Designing an antibody Fv against the spore protein YabP

Target, YabP from Clostridia: MEEKRSSKHRLVLNDREILEINGVLNVDKFTDEDIVVSTERGTLNVKGEKMHMKQLNLDEGVIVVEGYVKTISYTEEIPAAEKGKGFLNRLFR

Starting Fv: VH: EVQLVQSGPEVKKPGASIKVSCRASGYNVDLLVATWVRQAPGQGLEWMGWIVPTIGFTNSAQKFQGRVTMTTDTSTSTAYMEVRSLRSDDTAVYYCARLVLFRRRRRRRRYWGQGTLVTVSS VL: DIVMTQSPLSLPVTLGQPASISCRSSRGLPEYLGRPLLNWFQQRPGQSPRRLIHNASNRVSGVPDRFSGSGSRTDFTLKISRVEAEDVGVYYCMQSGQLTRTFGQGTKVEIK

The two are predicted to dock like this:
Amino acid sequence: MEEKRSSKHRLVLNDREILEINGVLNVDKFTDEDIVVSTERGTLNVKGEKMHMKQLNLDEGVIVVEGYVKTISYTEEIPAAEKGKGFLNRLFR
Amino acid sequence: EVQLVQSGPEVKKPGASIKVSCRASGYNVDLLVATWVRQAPGQGLEWMGWIVPTIGFTNSAQKFQGRVTMTTDTSTSTAYMEVRSLRSDDTAVYYCARLVLFRRRRRRRRYWGQGTLVTVSS
Amino acid sequence: DIVMTQSPLSLPVTLGQPASISCRSSRGLPEYLGRPLLNWFQQRPGQSPRRLIHNASNRVSGVPDRFSGSGSRTDFTLKISRVEAEDVGVYYCMQSGQLTRTFGQGTKVEIK
């Protein structure tokens, strides 16, 4: 029986100056140029300039960052069982 | 299950400092935020500040800036709050609250310590 | 810092009757997903505080459904639909929209 609770992770970026991040599990790194956040959908990496925390509410899993955002990327983890097997049957995409 | 245990009550003279500890017990949890709140006798709750242990970020209410230091020791799962230059109006019960992430369930929960009475008198 | 102002500060209530506590912020509170970042806490006599409501209207797990929260922008309300003896204590609103949190003064609820 599947659970009806929704898992949410959203980014809202306004003018590359205000970034709202939800679905936050923890903040792993936060500097004015480099932010690393654990989220419901993976590790989020943000690079920018003069970034600072405008809002931080880990009870709700929300961070709001103000500054100039240059890149946003996610780090994907490959399950250990699949590492080193380049030819896993029928799971190519 | 997480339990928070704070250090015991203390009596201090004006001008001294006090360091209150708050140890969390529990396995397979992340301690996300430690928050400090105080309550003078017969008065309401007063938010003092908080620390995010993973990044060392702190924030405190304006009235405490310069007098309060918050730290953590991850090896003992303990948060500390120090108030310097104590005055008689710092007499209060000091509460710690910890926001905890249960890794398996990805569920957050806030726990409160029992409070630490600090009495400042000459 | 955002100032939170509660009224009344003392609220004598009759068992089984509704109770309502007001909280006003000195300026509009930041929102998340359309909900203001406002909390309600209960402190029973001799106990540590516990959170009842988050995001202005969301009950924390385990909180009885007789507690409800509402409001937006600067005006917020906590309601108890039918007061029970165990509801005696002091109730606080707290904004968590800014990095520096602030509590209201508290509202003491007691049975008359």

The site is mostly strands. The heavy chain covers target V24 to F30 and reaches E40, the light chain meets target N22 and V62, and both share the stretch from target M53 to the loop of L58, D59 and E60. Numbering is sequential along each chain, with no antibody scheme applied.

Every structure and outcome here reflects how a computer model sees the interface, and none comes from an experiment. Each variant is made from the baseline, the best design so far, initially the starting Fv.

1. Q: Heavy-chain L32 rests against target N26, and heavy-chain T54 hydrogen-bonds to the backbone of target V27. What does L32F+T54I do?
A: It brings a large predicted loss. Phenylalanine keeps target N26 and adds L58, but isoleucine only grazes the target. Without a hydroxyl it cannot bond to the strand backbone, which may explain part of the cost.

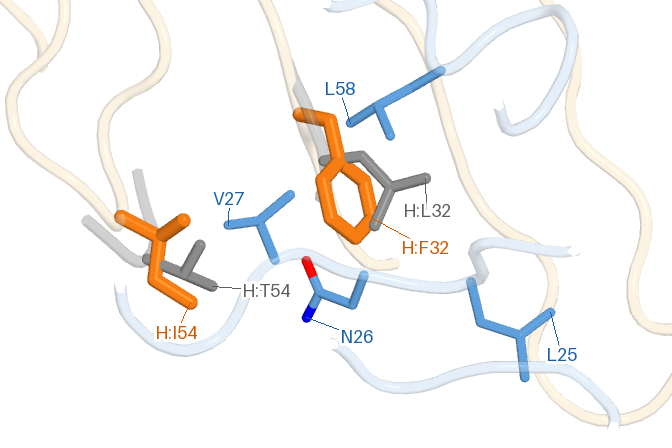
Heavy-chain L32F+T54I beside target N26, V27 and L58, with old side chains gray, new ones orange and target residues blue. Only one of the repeated predictions is pictured each time, with dashes for its possible hydrogen bonds; some don't hold up in repeat predictions, and the text doesn't count them.

2. Q: Heavy-chain R108 hydrogen-bonds to the backbone of target V24 and L58. What if it changes along with the same pair at target N26 and V27, as heavy-chain L32W+T54I+R108Q?
A: The calculation strongly disfavors this. Tryptophan finds no steady contact, isoleucine again forfeits the backbone bond, and glutamine shifts to target D59. Lost anchoring along target V24 to V27 is a plausible cause.

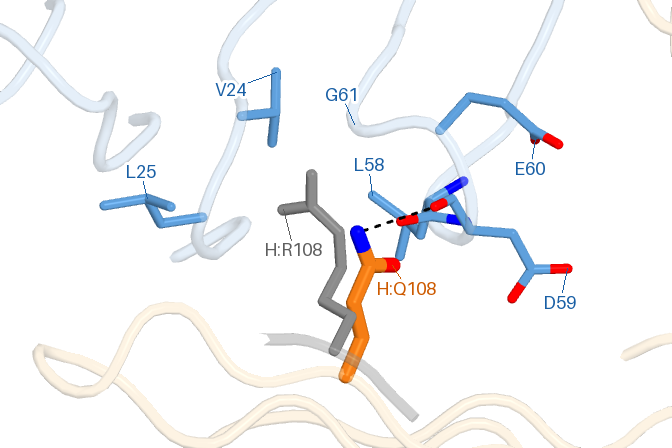
Heavy-chain R108Q with target V24, L58 and D59.

3. Q: Heavy-chain V52 grazes target L56 and L58, light-chain P30 grazes target Q55, and light-chain Y32 bonds to target N22 while touching V62. How does heavy-chain V52N with light-chain P30D+Y32F fare?
A: Predicted binding is about the same, and the baseline stays. Asparagine bonds to target N26, aspartate has no steady partner, and phenylalanine spreads over target E20 to N22, V62 and V64. These contacts may offset the hydrogen bonds lost at target N22 and V27.

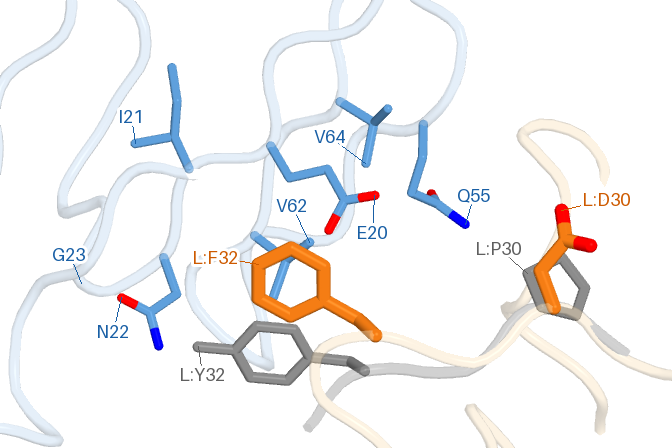
Light-chain P30D+Y32F with target E20, N22, Q55, V62 and V64.

4. Q: Heavy-chain L99 lies against target L58 and D59, and light-chain Y32 against target N22 and V62. What follows from heavy-chain L99Y with light-chain Y32V?
A: The pair is expected to hurt. The new tyrosine bonds to target D59 but leaves L58, while valine retains only target V62. A polar bond may be poor compensation for leucine meeting leucine, though either edit could contribute.

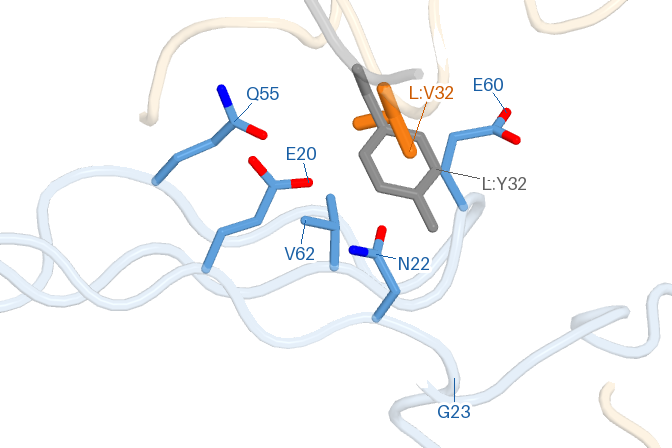
Light-chain Y32V with target N22 and V62.

5. Q: Heavy-chain I55 covers target V27, K29 and F30, heavy-chain L99 meets target L58 and D59, and light-chain S96 bonds to target N57. What about heavy-chain I55T+L99A with light-chain S96P?
A: Predicted binding is much weaker. Threonine no longer reaches target F30, and alanine scarcely meets target D59. Proline, lacking both a hydroxyl and a backbone NH, loses the bonds to target N57. The damage probably accumulates across these patches.

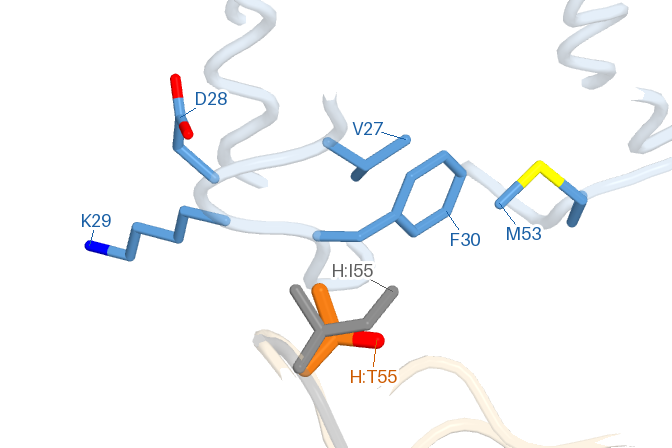
Heavy-chain I55T with target V27, K29 and F30.

6. Q: Heavy-chain R106 and R110 form salt bridges with target E40 and D59 respectively, while heavy-chain R108 holds the target backbone at V24 and L58. What does R106G+R108K+R110S change?
A: The prediction hardly moves. Both salt bridges disappear, while lysine keeps the backbone bonds and adds target L25. Either those bridges are worth little, as is common near solvent, or lysine compensates.

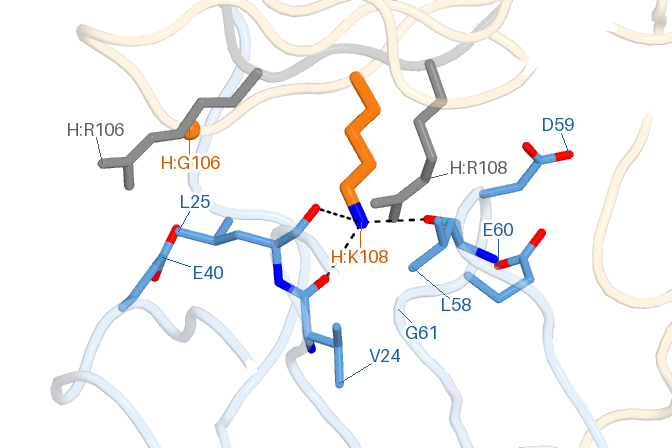
Heavy-chain R106G+R108K with target V24, L25, E40 and L58.

7. Q: Heavy-chain R110 pairs with target D59, and light-chain Y32 meets target N22 and V62. How does the calculation judge heavy-chain R110K with light-chain Y32Q?
A: It finds no clear difference. Lysine preserves the salt bridge, and glutamine touches target V62 but gives up N22. The tyrosine's hydrogen bond therefore looks dispensable.

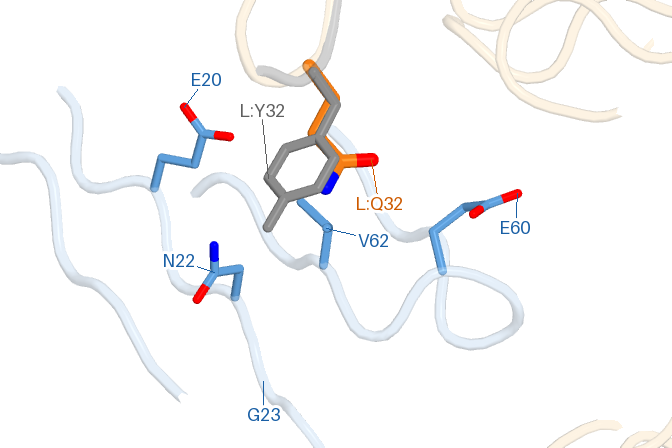
Light-chain Y32Q with target N22 and V62.

8. Q: Heavy-chain T54 bonds to the backbone of target V27, light-chain R35 has no steady contact, and light-chain L37 touches target Q55. What comes of heavy-chain T54S with light-chain R35Y+L37F?
A: The result is a predicted gain, and all three edits enter the baseline. Serine keeps the backbone bond and also bonds to target N26. Tyrosine bonds to target N22, phenylalanine covers target Q55 and N57, and both rings lie against target E60 and V62. Light-chain Y32 shifts toward target K54, Q55 and V64. Broader aromatic coverage of the strands may help, but no edit is tested alone.

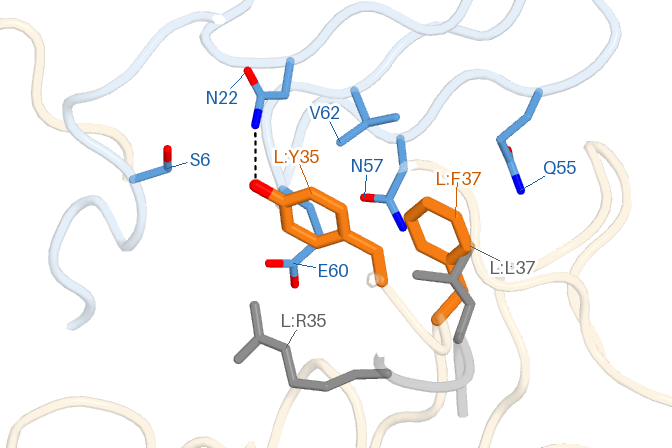
Light-chain R35Y+L37F with target N22, Q55, N57, E60 and V62.

9. Q: Heavy-chain R108 holds the backbone of target V24 and L58, heavy-chain R110 pairs with target D59, and the light-chain G97 backbone bonds to target Q55. What does heavy-chain R108K+R110L with light-chain G97A do?
A: Predicted binding stays level with the new baseline. Lysine adds target L25, leucine makes no steady contact, and alanine keeps the backbone bond. Again, the salt bridge from heavy-chain position 110 seems optional.

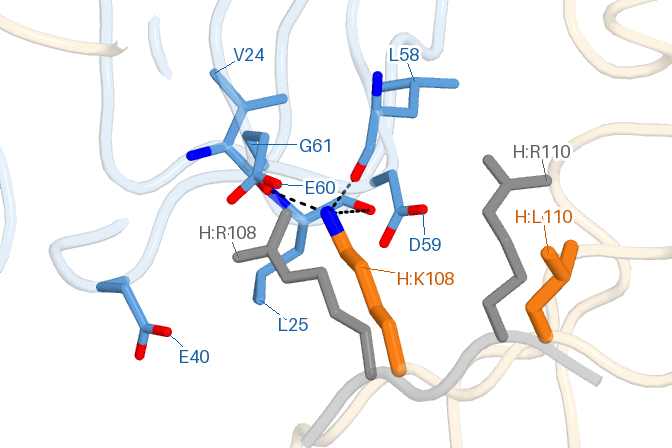
Heavy-chain R108K+R110L with target V24, L25, L58 and D59.

10. Q: Heavy-chain L99 meets target L58 and D59, light-chain Y35 covers target N22, E60 and V62, and light-chain L99 covers target M53, Q55 and L56. What happens with heavy-chain L99D and light-chain Y35K+L99F?
A: The variant is disfavored by the calculation. Phenylalanine keeps its predecessor's partners, lysine disengages, and aspartate puts a negative charge beside target D59. Repulsion and lost nonpolar contact there are likely contributors.

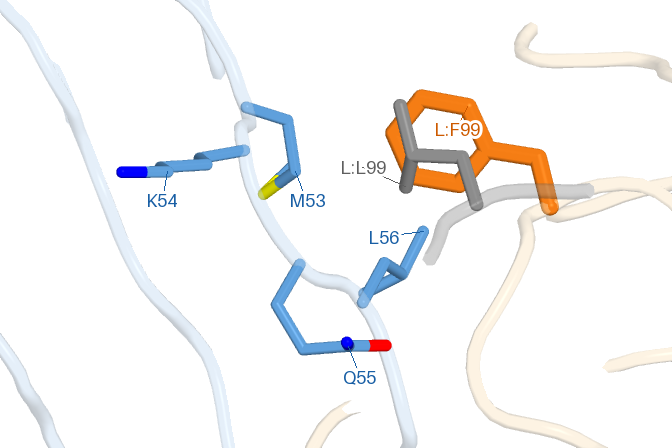
Light-chain L99F with target M53, Q55 and L56.

11. Q: Heavy-chain R106 touches target L25 and E40, light-chain Y32 covers target E20, K54, Q55 and V64, and light-chain Y35 bonds to target N22. Where does heavy-chain R106K with light-chain Y32D+Y35R land?
A: It roughly ties the baseline in the calculation. Lysine only brushes target E40, aspartate touches target V62, and arginine has no steady partner. The thinner contacts do not explain the tie, but it suggests that variant 8 does not depend on light-chain Y35 alone.

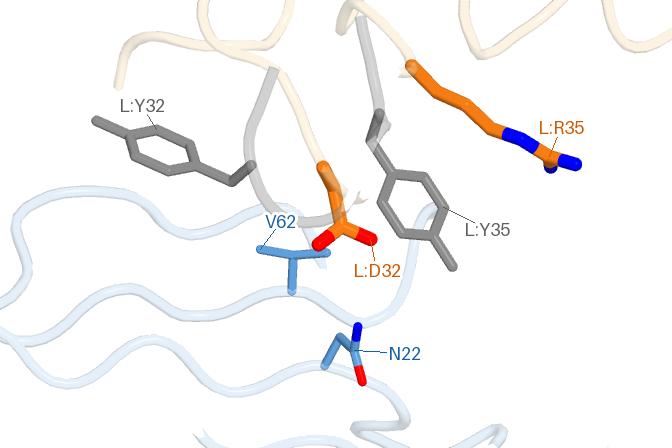
Light-chain Y32D+Y35R with target N22 and V62, the old binder overlaid on the new pose.

12. Q: Heavy-chain L32 touches target N26, heavy-chain V52 grazes target L56 and L58, and heavy-chain R107 grazes target E3 and K4. What is the effect of L32I+V52T+R107P?
A: Predicted binding is weaker. Isoleucine adds target L58, while threonine and proline remain marginal, so local contacts give no clear reason. Some light-chain contacts with target N22, M53 and Q55 fade, perhaps because the Fv sits differently.

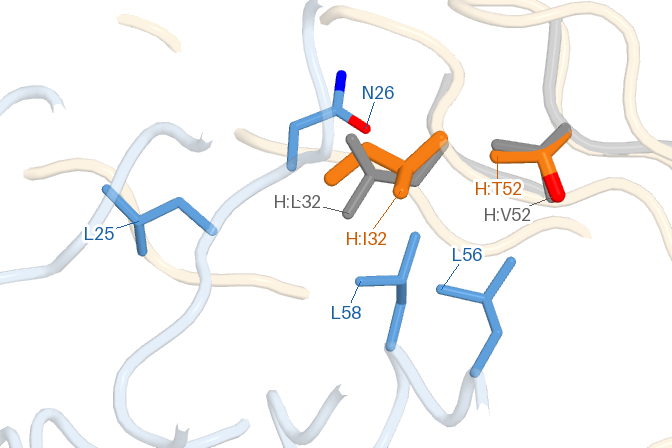
Heavy-chain L32I+V52T with target N26, L56 and L58.

13. Q: Heavy-chain R108 bonds to target V24 and L58, and light-chain G97 to target Q55. What do heavy-chain R108K and light-chain G97A achieve as a pair?
A: There is no appreciable predicted change. Alanine keeps the backbone bond, and lysine gains target L25 as heavy-chain R106 loses it. Hydrogen bonds to target N26 and E60 also lapse, so the changes may cancel.

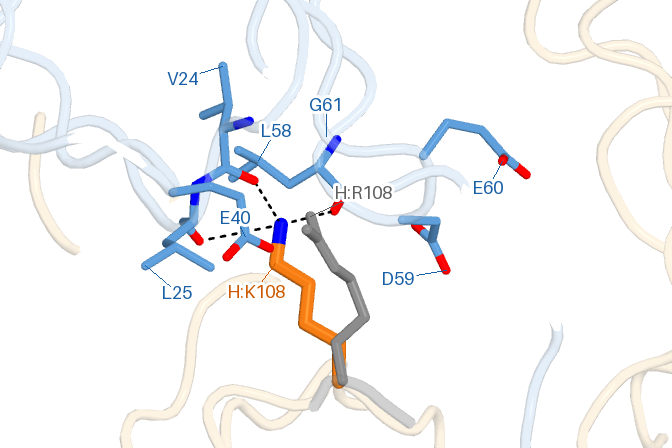
Heavy-chain R108K with target V24, L25 and L58.

14. Q: Heavy-chain L99 sits against target L58 and D59, and light-chain Y32 against target E20, K54, Q55 and V64. How do positive charges fare, in heavy-chain L99R with light-chain Y32K?
A: They are expected to hurt badly. Arginine forms a salt bridge with target D59 but abandons L58. Lysine moves to target E60 and V62, and light-chain L33 loses target V12 and its bond to E20. Charge pairing apparently cannot replace the lost contacts, although the two edits cannot be separated.

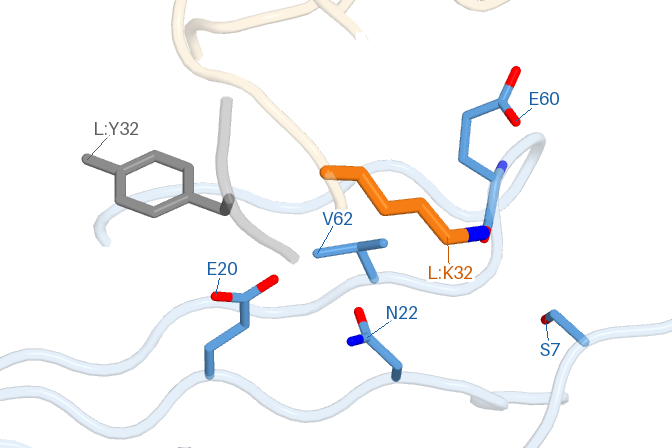
Light-chain Y32K with target E20, E60 and V62, the old binder overlaid on the new pose.

15. Q: Heavy-chain R108 bonds to target V24 and L58, light-chain S61 has no steady contact, and light-chain S96 bonds to target Q55 and N57. What about heavy-chain R108N with light-chain S61D+S96Q?
A: The calculation is essentially indifferent. Asparagine bonds to the backbone of target L58 and D59, aspartate stays unengaged, and glutamine reproduces serine's bonds. Keeping hydrogen bonds to this stretch may be enough.

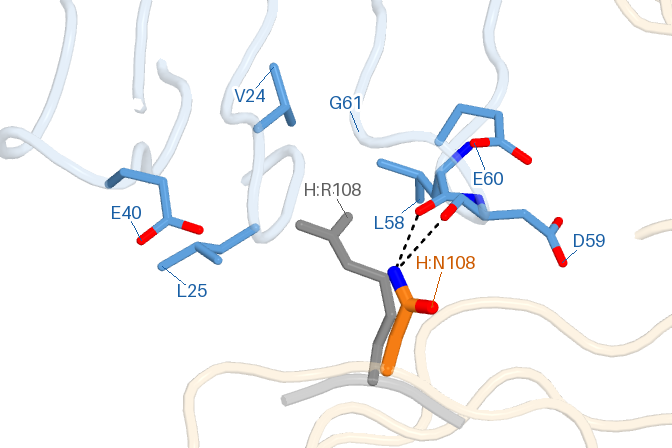
Heavy-chain R108N with target V24, L58 and D59.

16. Q: Heavy-chain F57 has no steady target contact, and heavy-chain R108 holds the backbone of target V24 and L58. What does F57M+R108K bring?
A: It is favored by the calculation and becomes the baseline. Methionine settles against target F30 and M53, while lysine keeps the backbone bonds and touches target L25. A flexible nonpolar chain plausibly fits that patch better than a rigid ring. Earlier variants containing heavy-chain R108K are neutral, which points toward methionine without isolating it.

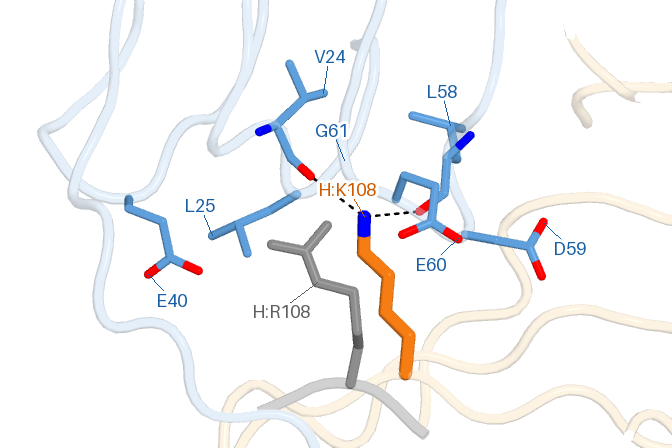
Heavy-chain R108K with target V24, L25 and L58.

17. Q: Heavy-chain R105 has no steady partner, heavy-chain R106 pairs with target E40, and light-chain Q98 grazes target Q55. How does heavy-chain R105T+R106L with light-chain Q98E compare?
A: Predicted binding is little changed, so the baseline stands. Threonine and glutamate remain peripheral, while leucine trades the salt bridge for contact with target L25, seemingly an even exchange.

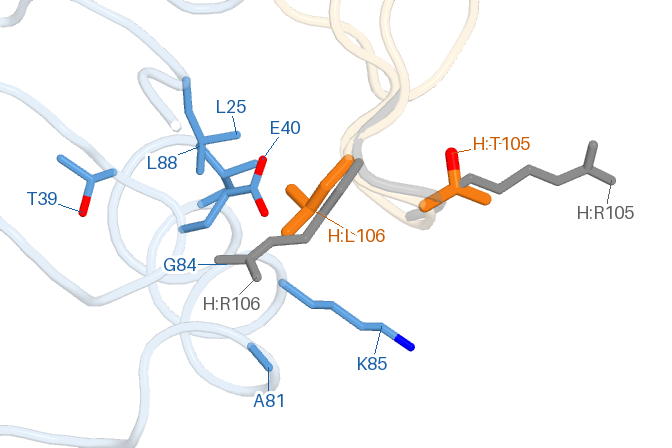
Heavy-chain R105T+R106L with target L25, T39 and E40.

The best design overall is variant 16, carrying heavy-chain T54S+F57M+R108K and light-chain R35Y+L37F. Its predicted binding is stronger than the starting Fv's, and its interface is modelled with confidence.

Final Fv: VH: EVQLVQSGPEVKKPGASIKVSCRASGYNVDLLVATWVRQAPGQGLEWMGWIVPSIGMTNSAQKFQGRVTMTTDTSTSTAYMEVRSLRSDDTAVYYCARLVLFRRRRRKRRYWGQGTLVTVSS VL: DIVMTQSPLSLPVTLGQPASISCRSSRGLPEYLGYPFLNWFQQRPGQSPRRLIHNASNRVSGVPDRFSGSGSRTDFTLKISRVEAEDVGVYYCMQSGQLTRTFGQGTKVEIK

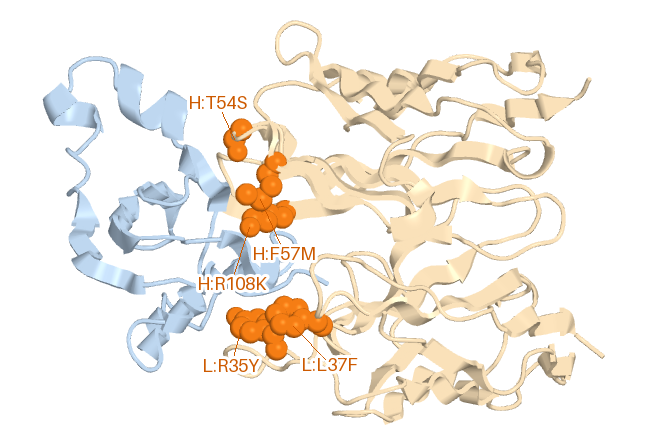
The final complex, with the target pale blue, the binder pale orange and side chains that differ from the start as orange spheres.

What, then, does YabP want from a binder? The predictions favor nonpolar cover over target F30, M53, L56 and L58, supplied by heavy-chain V33, W50, I55, M57 and L99 and light-chain L99. They favor a small hydroxyl side chain at heavy-chain 54 for the target V27 backbone, and a hydrogen-bonding one at light-chain 96 for target N57. Aromatics at light-chain 35 and 37 suit the surface around target E60 and V62, although the former appears replaceable. Lysine or arginine at heavy-chain 108 links the backbones of target V24 and L58.

Heavy-chain 106 and 110 tolerate losing their charge, and light-chain 32 accepts several substitutes. Every variant replacing heavy-chain L99 or L32 is disfavored, as are those containing heavy-chain T54I or light-chain S96P, though each comes with other edits. Above all, the predictions favor keeping leucine against target L58 over trading it for a polar bond to neighboring D59.